# Side-chain swaps in a nanobody against the UPF0235 protein DRP63_05390

Target, UPF0235 protein DRP63_05390 from a Planctomycetota bacterium: MVEIERTSDGAAIVPLLVRAGSRKTRVVGEKNGRLLVEVREKAEGERANNALIRLLAKTFRLPEDGVRIVNGLHSKRKRVLIRLAPTSVAEMLTDLIGQRE

Starting nanobody: QVQLQESGGGLVQAGGSLRLSCAASGTTSSRLNVGWYRQAPGKERELVAGIRSDGRTRYADSVKSRFTISRDNAKNTVYLQMNSLKPEDTAVYYCAAIDTAGEIKIYWGQGTQVTVSS

Backbone model:
């Protein structure tokens, strides 16, 4: 189960678990209360973080500045801000995550 | 903690009707946004219908006019009435609930099989 935080200005914070250097760049599912995401880019410099931002912006149909890593820039466990209503983010994740469970 | 239990699935002839139930426990269903999703073999799960806590509904184009989502607050249950069923409606049907009180939490039911024979 993923828990989504609300910000005071109406955005969503989503807890992520990121696997860098994977075969595919994709949203995988849920693991340990976090959205499990894979990126091909290795965890070197900003490459993996930039790939993550692009993937999530595409997933939520936002420009890249609508997605920001707010915690865990150098960690596989990240908190990411999505500039959409938290209920909308939850509905979109429901479409993605449910395919595997 | 919220739990969802689907029921009402089964085998039905084309043109027939079924009513699926999604019973909630551990919270009041009226505060939940509830959706029905379906997954046929080899296909991705898709939205069928949703009902928000404020009563607004939404439907997939493929089921519009044939399916109706509703909520019975006294029974803490959301229903999916499925009329004029077609073989292509065959799938496992899942309910999902989004609890919007406090932290946003997503819950899934176990699924119920619907099989429509021609």
């Amino acid at each position: 189960m993923v828990e989504i935080e609300r910000t005071s200005d109406g955005a969503a914070i989503v807890p992520l678990l990121v696997r860098a250097g994977s075969r595919k760049t994709r949203v995988v599912g849920e693991k340990n209360g976090r959205l499990l995401v894979e990126v091909r880019e290795k965890a070197e410099g900003e490459r993996a973080n930039n790939a993550l931002i692009r993937l999530l912006a595409k997933t939520f149909r936002l420009p890249e500045d609508g997605v920001r890593i707010v915690n865990g820039l150098h960690s596989k466990r990240k908190r990411v801000l999505i500039r959409l209503a938290p209920t909308s983010v939850a509905e979109m994740l429901t479409d993605l995550i449910g395919q595997r469970e | 903690q919220v739990q969802l239990q689907e029921s009402g699935g089964g085998l039905v002839q084309a043109g027939g009707s079924l009513r699926l139930s999604c019973a909630a426990s551990g919270t009041t269903s009226s505060r939940l946004n509830v959706g029905w999703y379906r997954q046929a073999p080899g296909k991705e799960r898709e939205l069928v219908a949703g009902i928000r806590s404020d009563g607004r509904t939404r439907y997939a184009d493929s089921v519009k006019s044939r399916f109706t989502i509703s909520r019975d607050n006294a029974k803490n249950t959301v229903y999916l009435q499925m009329n004029s069923l077609k073989p292509e409606d065959t799938a496992v049907y899942y309910c999902a609930a989004i609890d919007t009180a406090g932290e946003i939490k997503i819950y899934w039911g176990q699924g119920t099989q619907v099989t429509v024979s021609s």

The site spans the target's N-terminal residues M1 to R6, including a strand, and the helix carrying P86 to D95, with the loop just beyond. The nanobody's CDR3 lies along both strand and helix, while CDR2 and framework residues meet the helix and loop. Numbering is sequential along each chain rather than by an antibody scheme. All structures and binding outcomes here are computed, not measured.

## R52T/R58Y

If the binder is given R52T/R58Y, it will likely bind far worse than the starting design. In CDR2, R52 forms a salt bridge with target E91, and R58 only grazes it. The variant has no reliable pose. Losing both positive charges near this glutamate may be the cause, but the swaps are not separated.

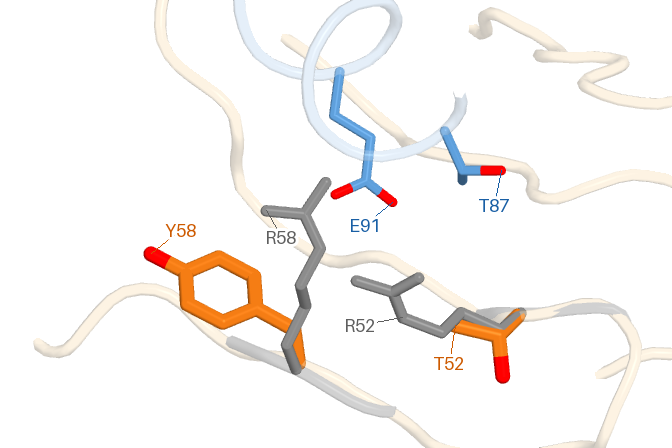
R52T/R58Y laid onto the earlier pose near target T87 and E91, with old side chains in gray, new ones in orange and target residues in blue. Dashes in these pictures mark polar contacts in a single prediction; some don't hold up in repeat predictions, and the text doesn't count them.

## I98V

The I98V variant should bind less tightly than the starting design, which remains the current lead. CDR3 residue I98 rests against target A90 and E91, and with valine no dependable pose emerges. Valine is one carbon shorter and may underfill the space against the helix.

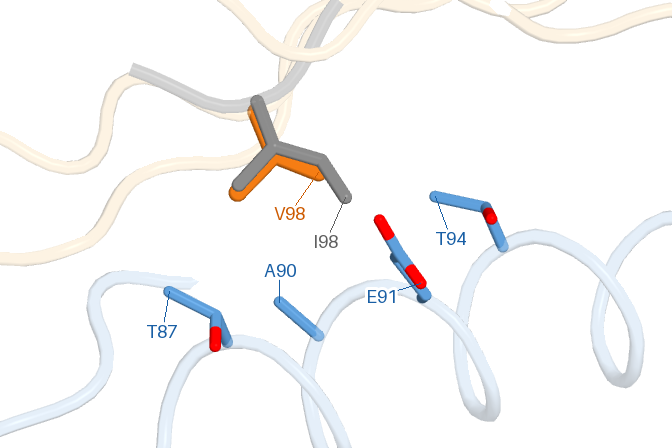
I98V with target T87, A90, E91 and T94.

## K105R

Computed scoring places K105R above the current lead, and the swap is carried forward. At this CDR3 position, arginine keeps lysine's packing against target M1 and E3 and its salt bridge to E3. Elsewhere, binder I106 gains contact with target L93, and binder W108 with target I97. The broader charged group may seat the loop better, although the local contacts do not explain the gain.

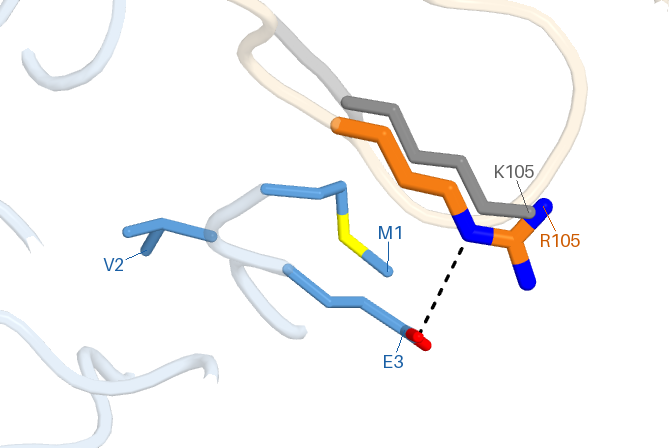
K105R with target M1, V2 and E3.

## R52Y/I104V

Predicted binding rises with R52Y/I104V, and this variant becomes the current lead. R52 has no steady target contact by this stage, whereas Y52 lies against target I97 and hydrogen bonds to its backbone. In CDR3, V104 keeps the backbone pairing with target I4 and the contacts with P86 and T87, trading side-chain contact with R6 for I4. Binder T100 and G102 lose their backbone hydrogen bonds to target R6. The new tyrosine contacts may outweigh that loss, but neither swap is tested alone.

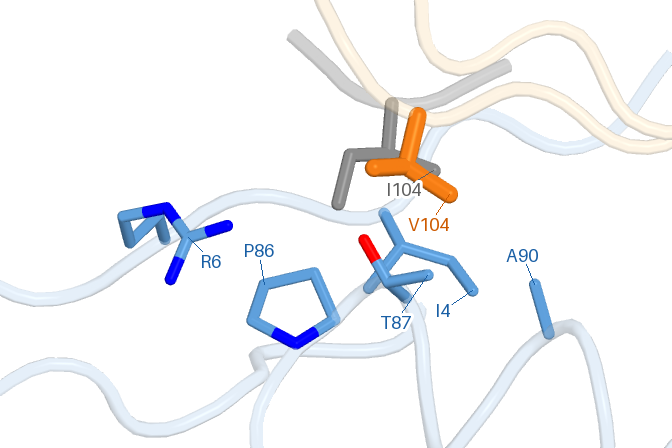
I104V with target I4, R6, P86, T87 and A90.

## N33P/R56P/Y107F

Given N33P/R56P/Y107F, the binder will likely bind far worse than the current lead. Before the swaps, N33 in CDR1 brushes target L96, R56 in CDR2 meets target Q99, and Y107 in CDR3 covers target M1. Afterward, the complex cannot be placed with confidence. The prolines could distort their loops, though an effect of the lost tyrosine hydroxyl cannot be excluded.

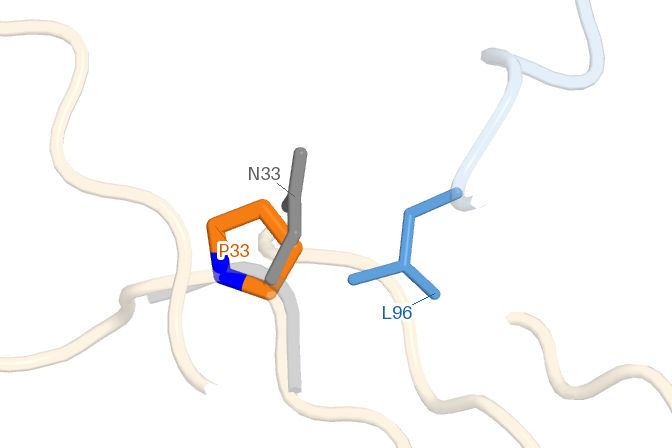
N33P laid onto the earlier pose near target L96.

## I106T

The I106T variant should bind much less tightly than the current lead. CDR3 residue I106 pairs its backbone with target V2 and sets its side chain against A90 and L93. Threonine yields no trustworthy pose. In this background, a smaller, polar residue probably replaces that hydrophobic contact poorly.

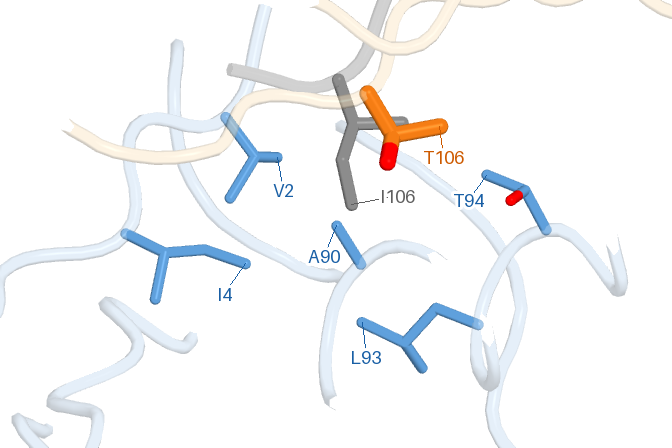
I106T laid onto the earlier pose near target V2, I4, A90, L93 and T94.

## R56Y/V104R/Y107D

Computed scoring puts R56Y/V104R/Y107D far below the current lead, with no settled pose. The swaps replace the residues that contact target Q99 (R56), target I4, P86 and T87 (V104), and target M1 (Y107). Putting charges at the latter two, largely nonpolar contacts is a plausible cause, but no single swap can be blamed.

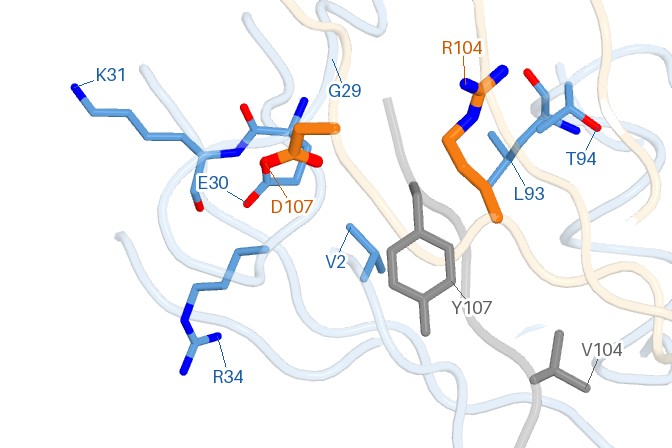
V104R and Y107D laid onto the earlier pose near target V2, G29, E30, K31, R34, L93 and T94.

## T100D/E103I/I106T

With T100D/E103I/I106T, predicted binding rises, and all three CDR3 swaps enter the current lead. D100 keeps the contact with target T87 and adds a salt bridge to R6. I103 still lies against target E3 but removes the like charge that E103 placed beside it. T106 gives up target V2, A90 and L93 to contact and hydrogen bond with T94.

The pose shifts: binder I98 trades target T94 for T87, and binder G102 regains its backbone hydrogen bond to R6. Since I106T alone is strongly unfavorable, its effect evidently depends on its partners. Better charge matching may support a pose that accommodates threonine.

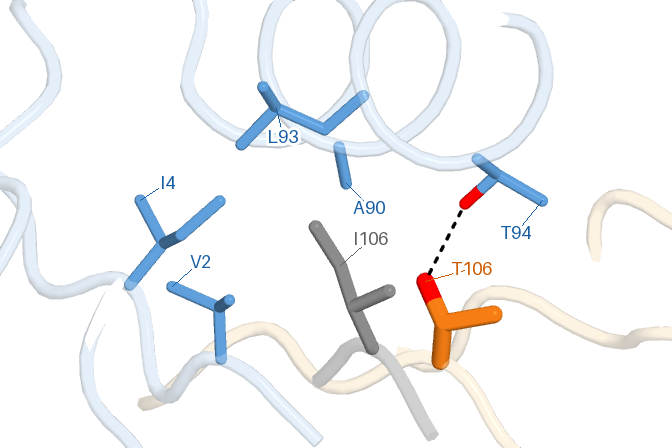
I106T with target V2, I4, A90, L93 and T94.

## Y107W

If the binder carries Y107W, it will likely bind far worse than the current lead. Y107 lies against target M1, and tryptophan leaves the pose uncertain. The larger ring may not fit, though this contact alone does not explain so large a loss.

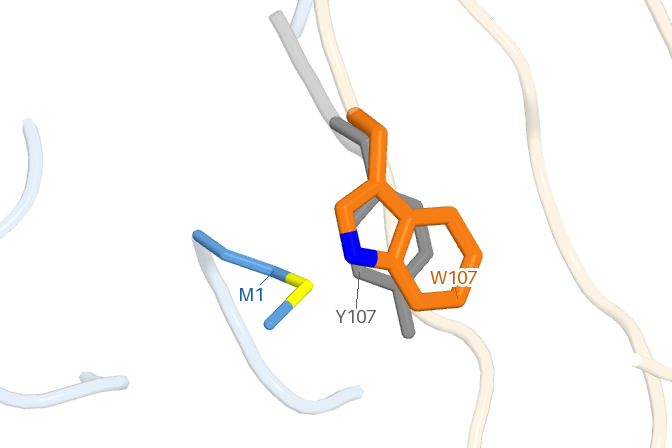
Y107W with target M1.

## G102T/I103V/V104D

The G102T/I103V/V104D variant should bind far less tightly than the current lead. These consecutive residues follow the target's N-terminal stretch: G102 bonds through its backbone to R6, I103 touches E3, and V104 pairs with I4 while meeting P86 and T87. No reliable pose remains. Burying aspartate at 104 could be costly, but its effect is not isolated.

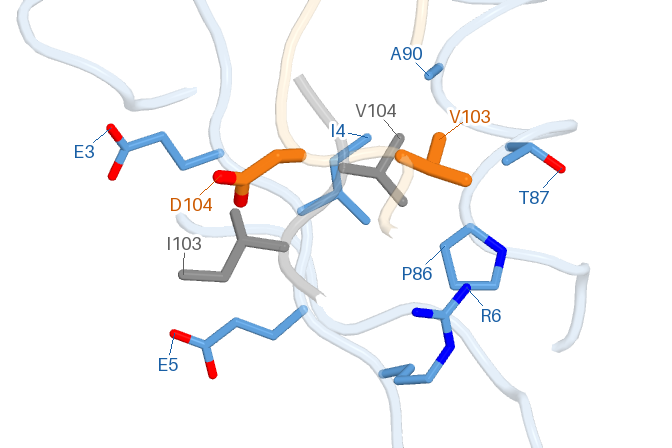
I103V and V104D laid onto the earlier pose near target E3, I4, E5, R6, P86, T87 and A90.

## Y52M/R58T/I98T

Computed scoring ranks Y52M/R58T/I98T far below the current lead. In the lead's shifted pose, Y52 hydrogen bonds to target E91, R58 forms salt bridges with E91 and D95, and I98 sits against T87, A90 and E91. The variant has no dependable pose, possibly because it weakens polar and nonpolar contacts with the helix at once.

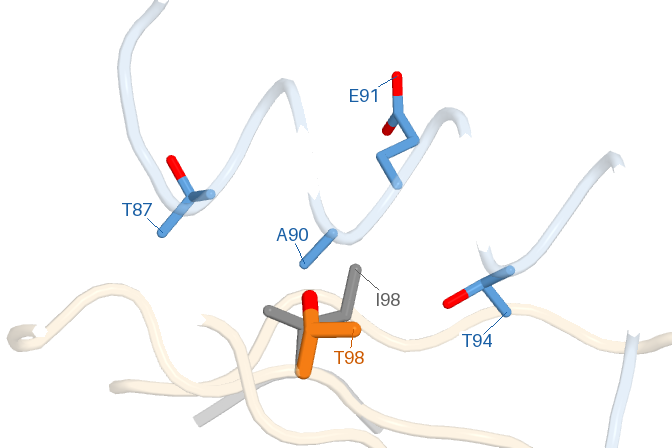
I98T laid onto the earlier pose near target T87, A90, E91 and T94.

## Y52N

Predicted binding drops with Y52N relative to the current lead. Tyrosine both leans on target E91 and hydrogen bonds to it, whereas asparagine hardly reaches it. A hydrogen-bonding group appears insufficient here without the ring's length and surface.

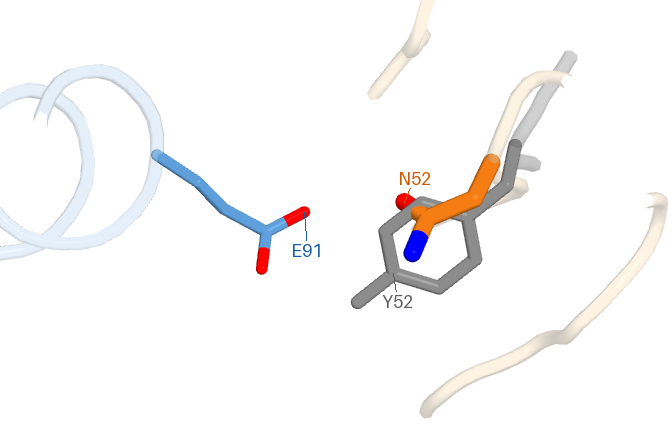
Y52N with target E91.

## D100L

Given D100L, the binder will likely bind far worse than the current lead. Leucine retains contact with target T87 but exchanges the salt bridge to R6 for a backbone hydrogen bond, and binder G102 loses its own bond to R6. New contacts, binder E44 with target R100 and binder V104 with target I4, do not compensate. This suggests that the charge pair matters in the shifted pose.

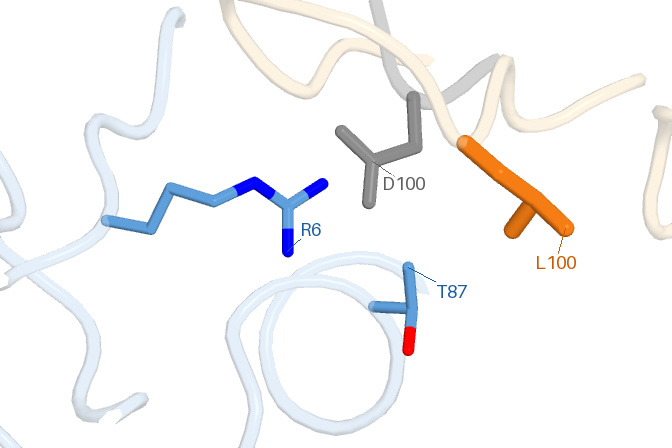
D100L with target R6 and T87.

## Y52E

The Y52E variant should bind much less tightly than the current lead. Glutamate replaces tyrosine's hydrogen bond and packing with a like charge beside target E91. Binder Y37 also loses its packing against target D95, and binder G102 its bond to R6. Repulsion plausibly explains why this swap costs more than neutral asparagine.

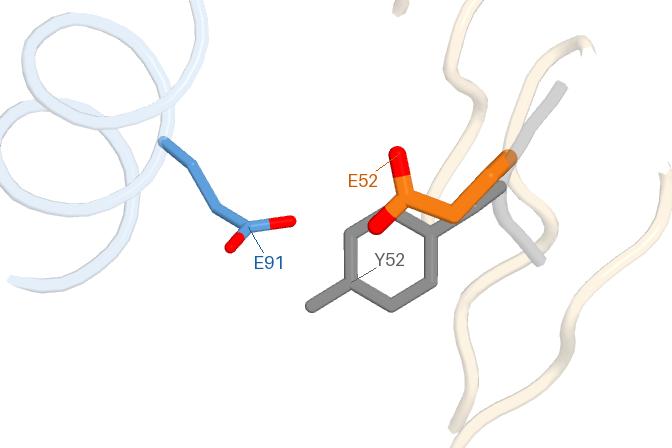
Y52E with target E91.

## G102E

Computed scoring places G102E about level with the current lead, and the swap is not kept. Glycine's backbone hydrogen bond to target R6 gives way to glancing contacts with I4, E5 and R6, and binder R105 loses its packing against target E3. However, binder A101 takes over the backbone bond to R6, I103 meets target E5, and framework R45 bonds to the backbone of target T94. These changes appear to cancel.

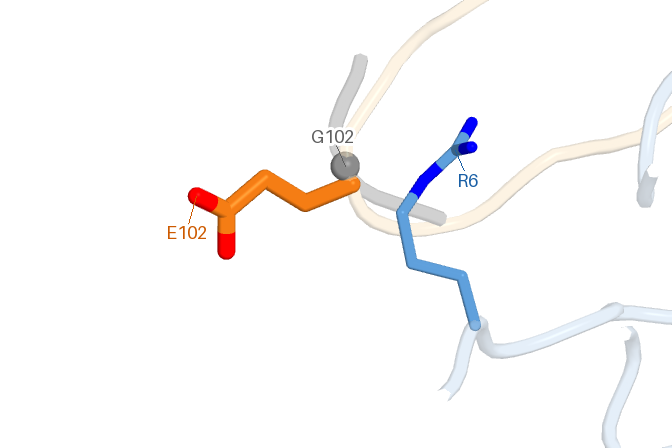
G102E with target R6.

## T106R

With T106R, predicted binding falls far below that of the current lead. Threonine touches and hydrogen bonds to target T94, while arginine produces no credible pose. A long, charged side chain probably cannot fit where the more compact isoleucine and threonine have each been accommodated.

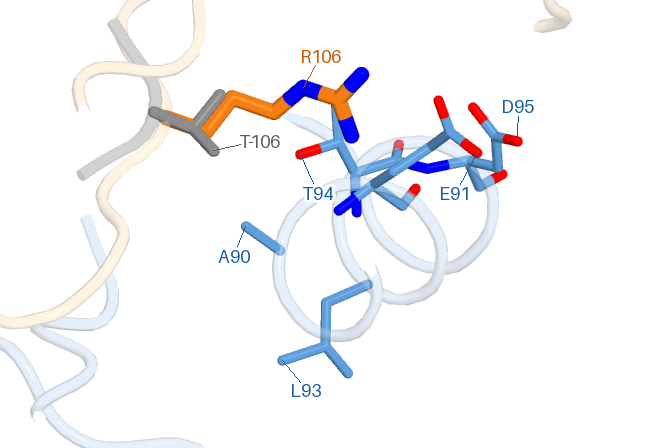
T106R laid onto the earlier pose near target A90, E91, L93, T94 and D95.

## R105H

If the binder is given R105H, it will likely bind far worse than the current lead. Histidine keeps contact with target M1 but loses both the packing and the salt bridge with E3, and binder G102 loses its bond to target R6. Shorter and mostly neutral, histidine seems unable to supply the charge pair that lysine and arginine both make.

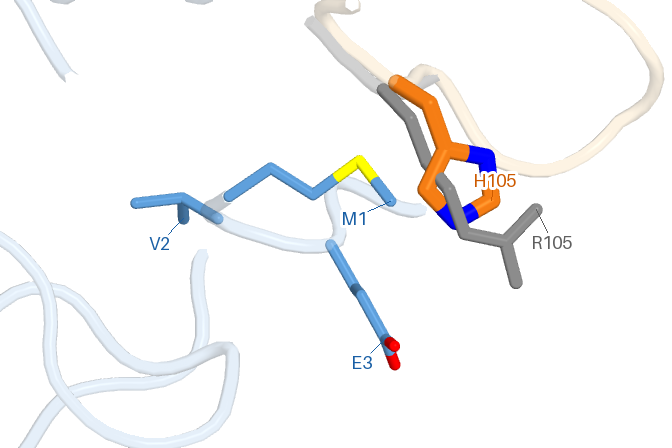
R105H with target M1, V2 and E3.

## Final design

The best design overall carries R52Y/T100D/E103I/I104V/K105R/I106T. It is predicted to bind far better than the starting nanobody, with a confidently modelled interface.

Final sequence: QVQLQESGGGLVQAGGSLRLSCAASGTTSSRLNVGWYRQAPGKERELVAGIYSDGRTRYADSVKSRFTISRDNAKNTVYLQMNSLKPEDTAVYYCAAIDDAGIVRTYWGQGTQVTVSS

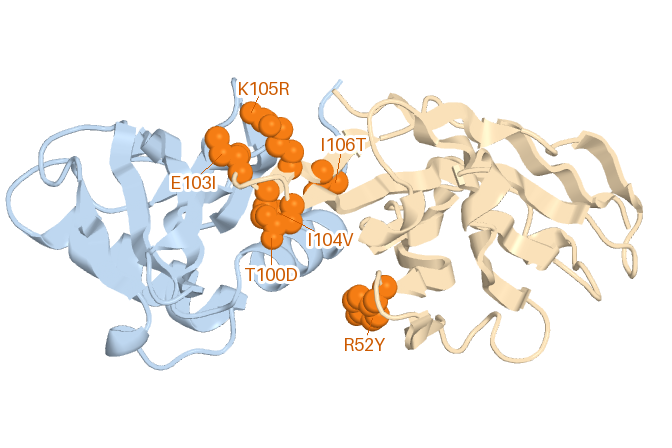
The whole final complex, with the target in pale blue, the binder in pale orange and side chains that differ from the start as orange spheres.

## What the target wants from a binder

Along the target's N-terminal stretch, the predictions favor backbone pairing flanked by complementary charges. Binder V104 pairs with target I4 and supplies a compact hydrophobic side chain for P86 and T87. On either side, aspartate at binder position 100 meets target R6, and arginine at 105 meets target E3. The preferred design also has uncharged I103 beside target E3 and Y107 against target M1, while position 102 tolerates glycine or glutamate.

Along the helix, the predictions favor isoleucine at binder position 98 against target A90, and tyrosine at 52 reaching target E91. Binder R58 pairs with target E91 and D95, and framework Y37 and W108 flank target T94. Threonine at binder position 106 bonds to T94, but is favored only in the company of D100 and I103.

The predictions argue against a short or acidic residue at binder position 52, shortening I98, leucine at 100, histidine at 105, arginine at 106 and tryptophan at 107. Charges at 104 and prolines in CDR1 and CDR2 are also suspect, although they are tested only alongside other swaps.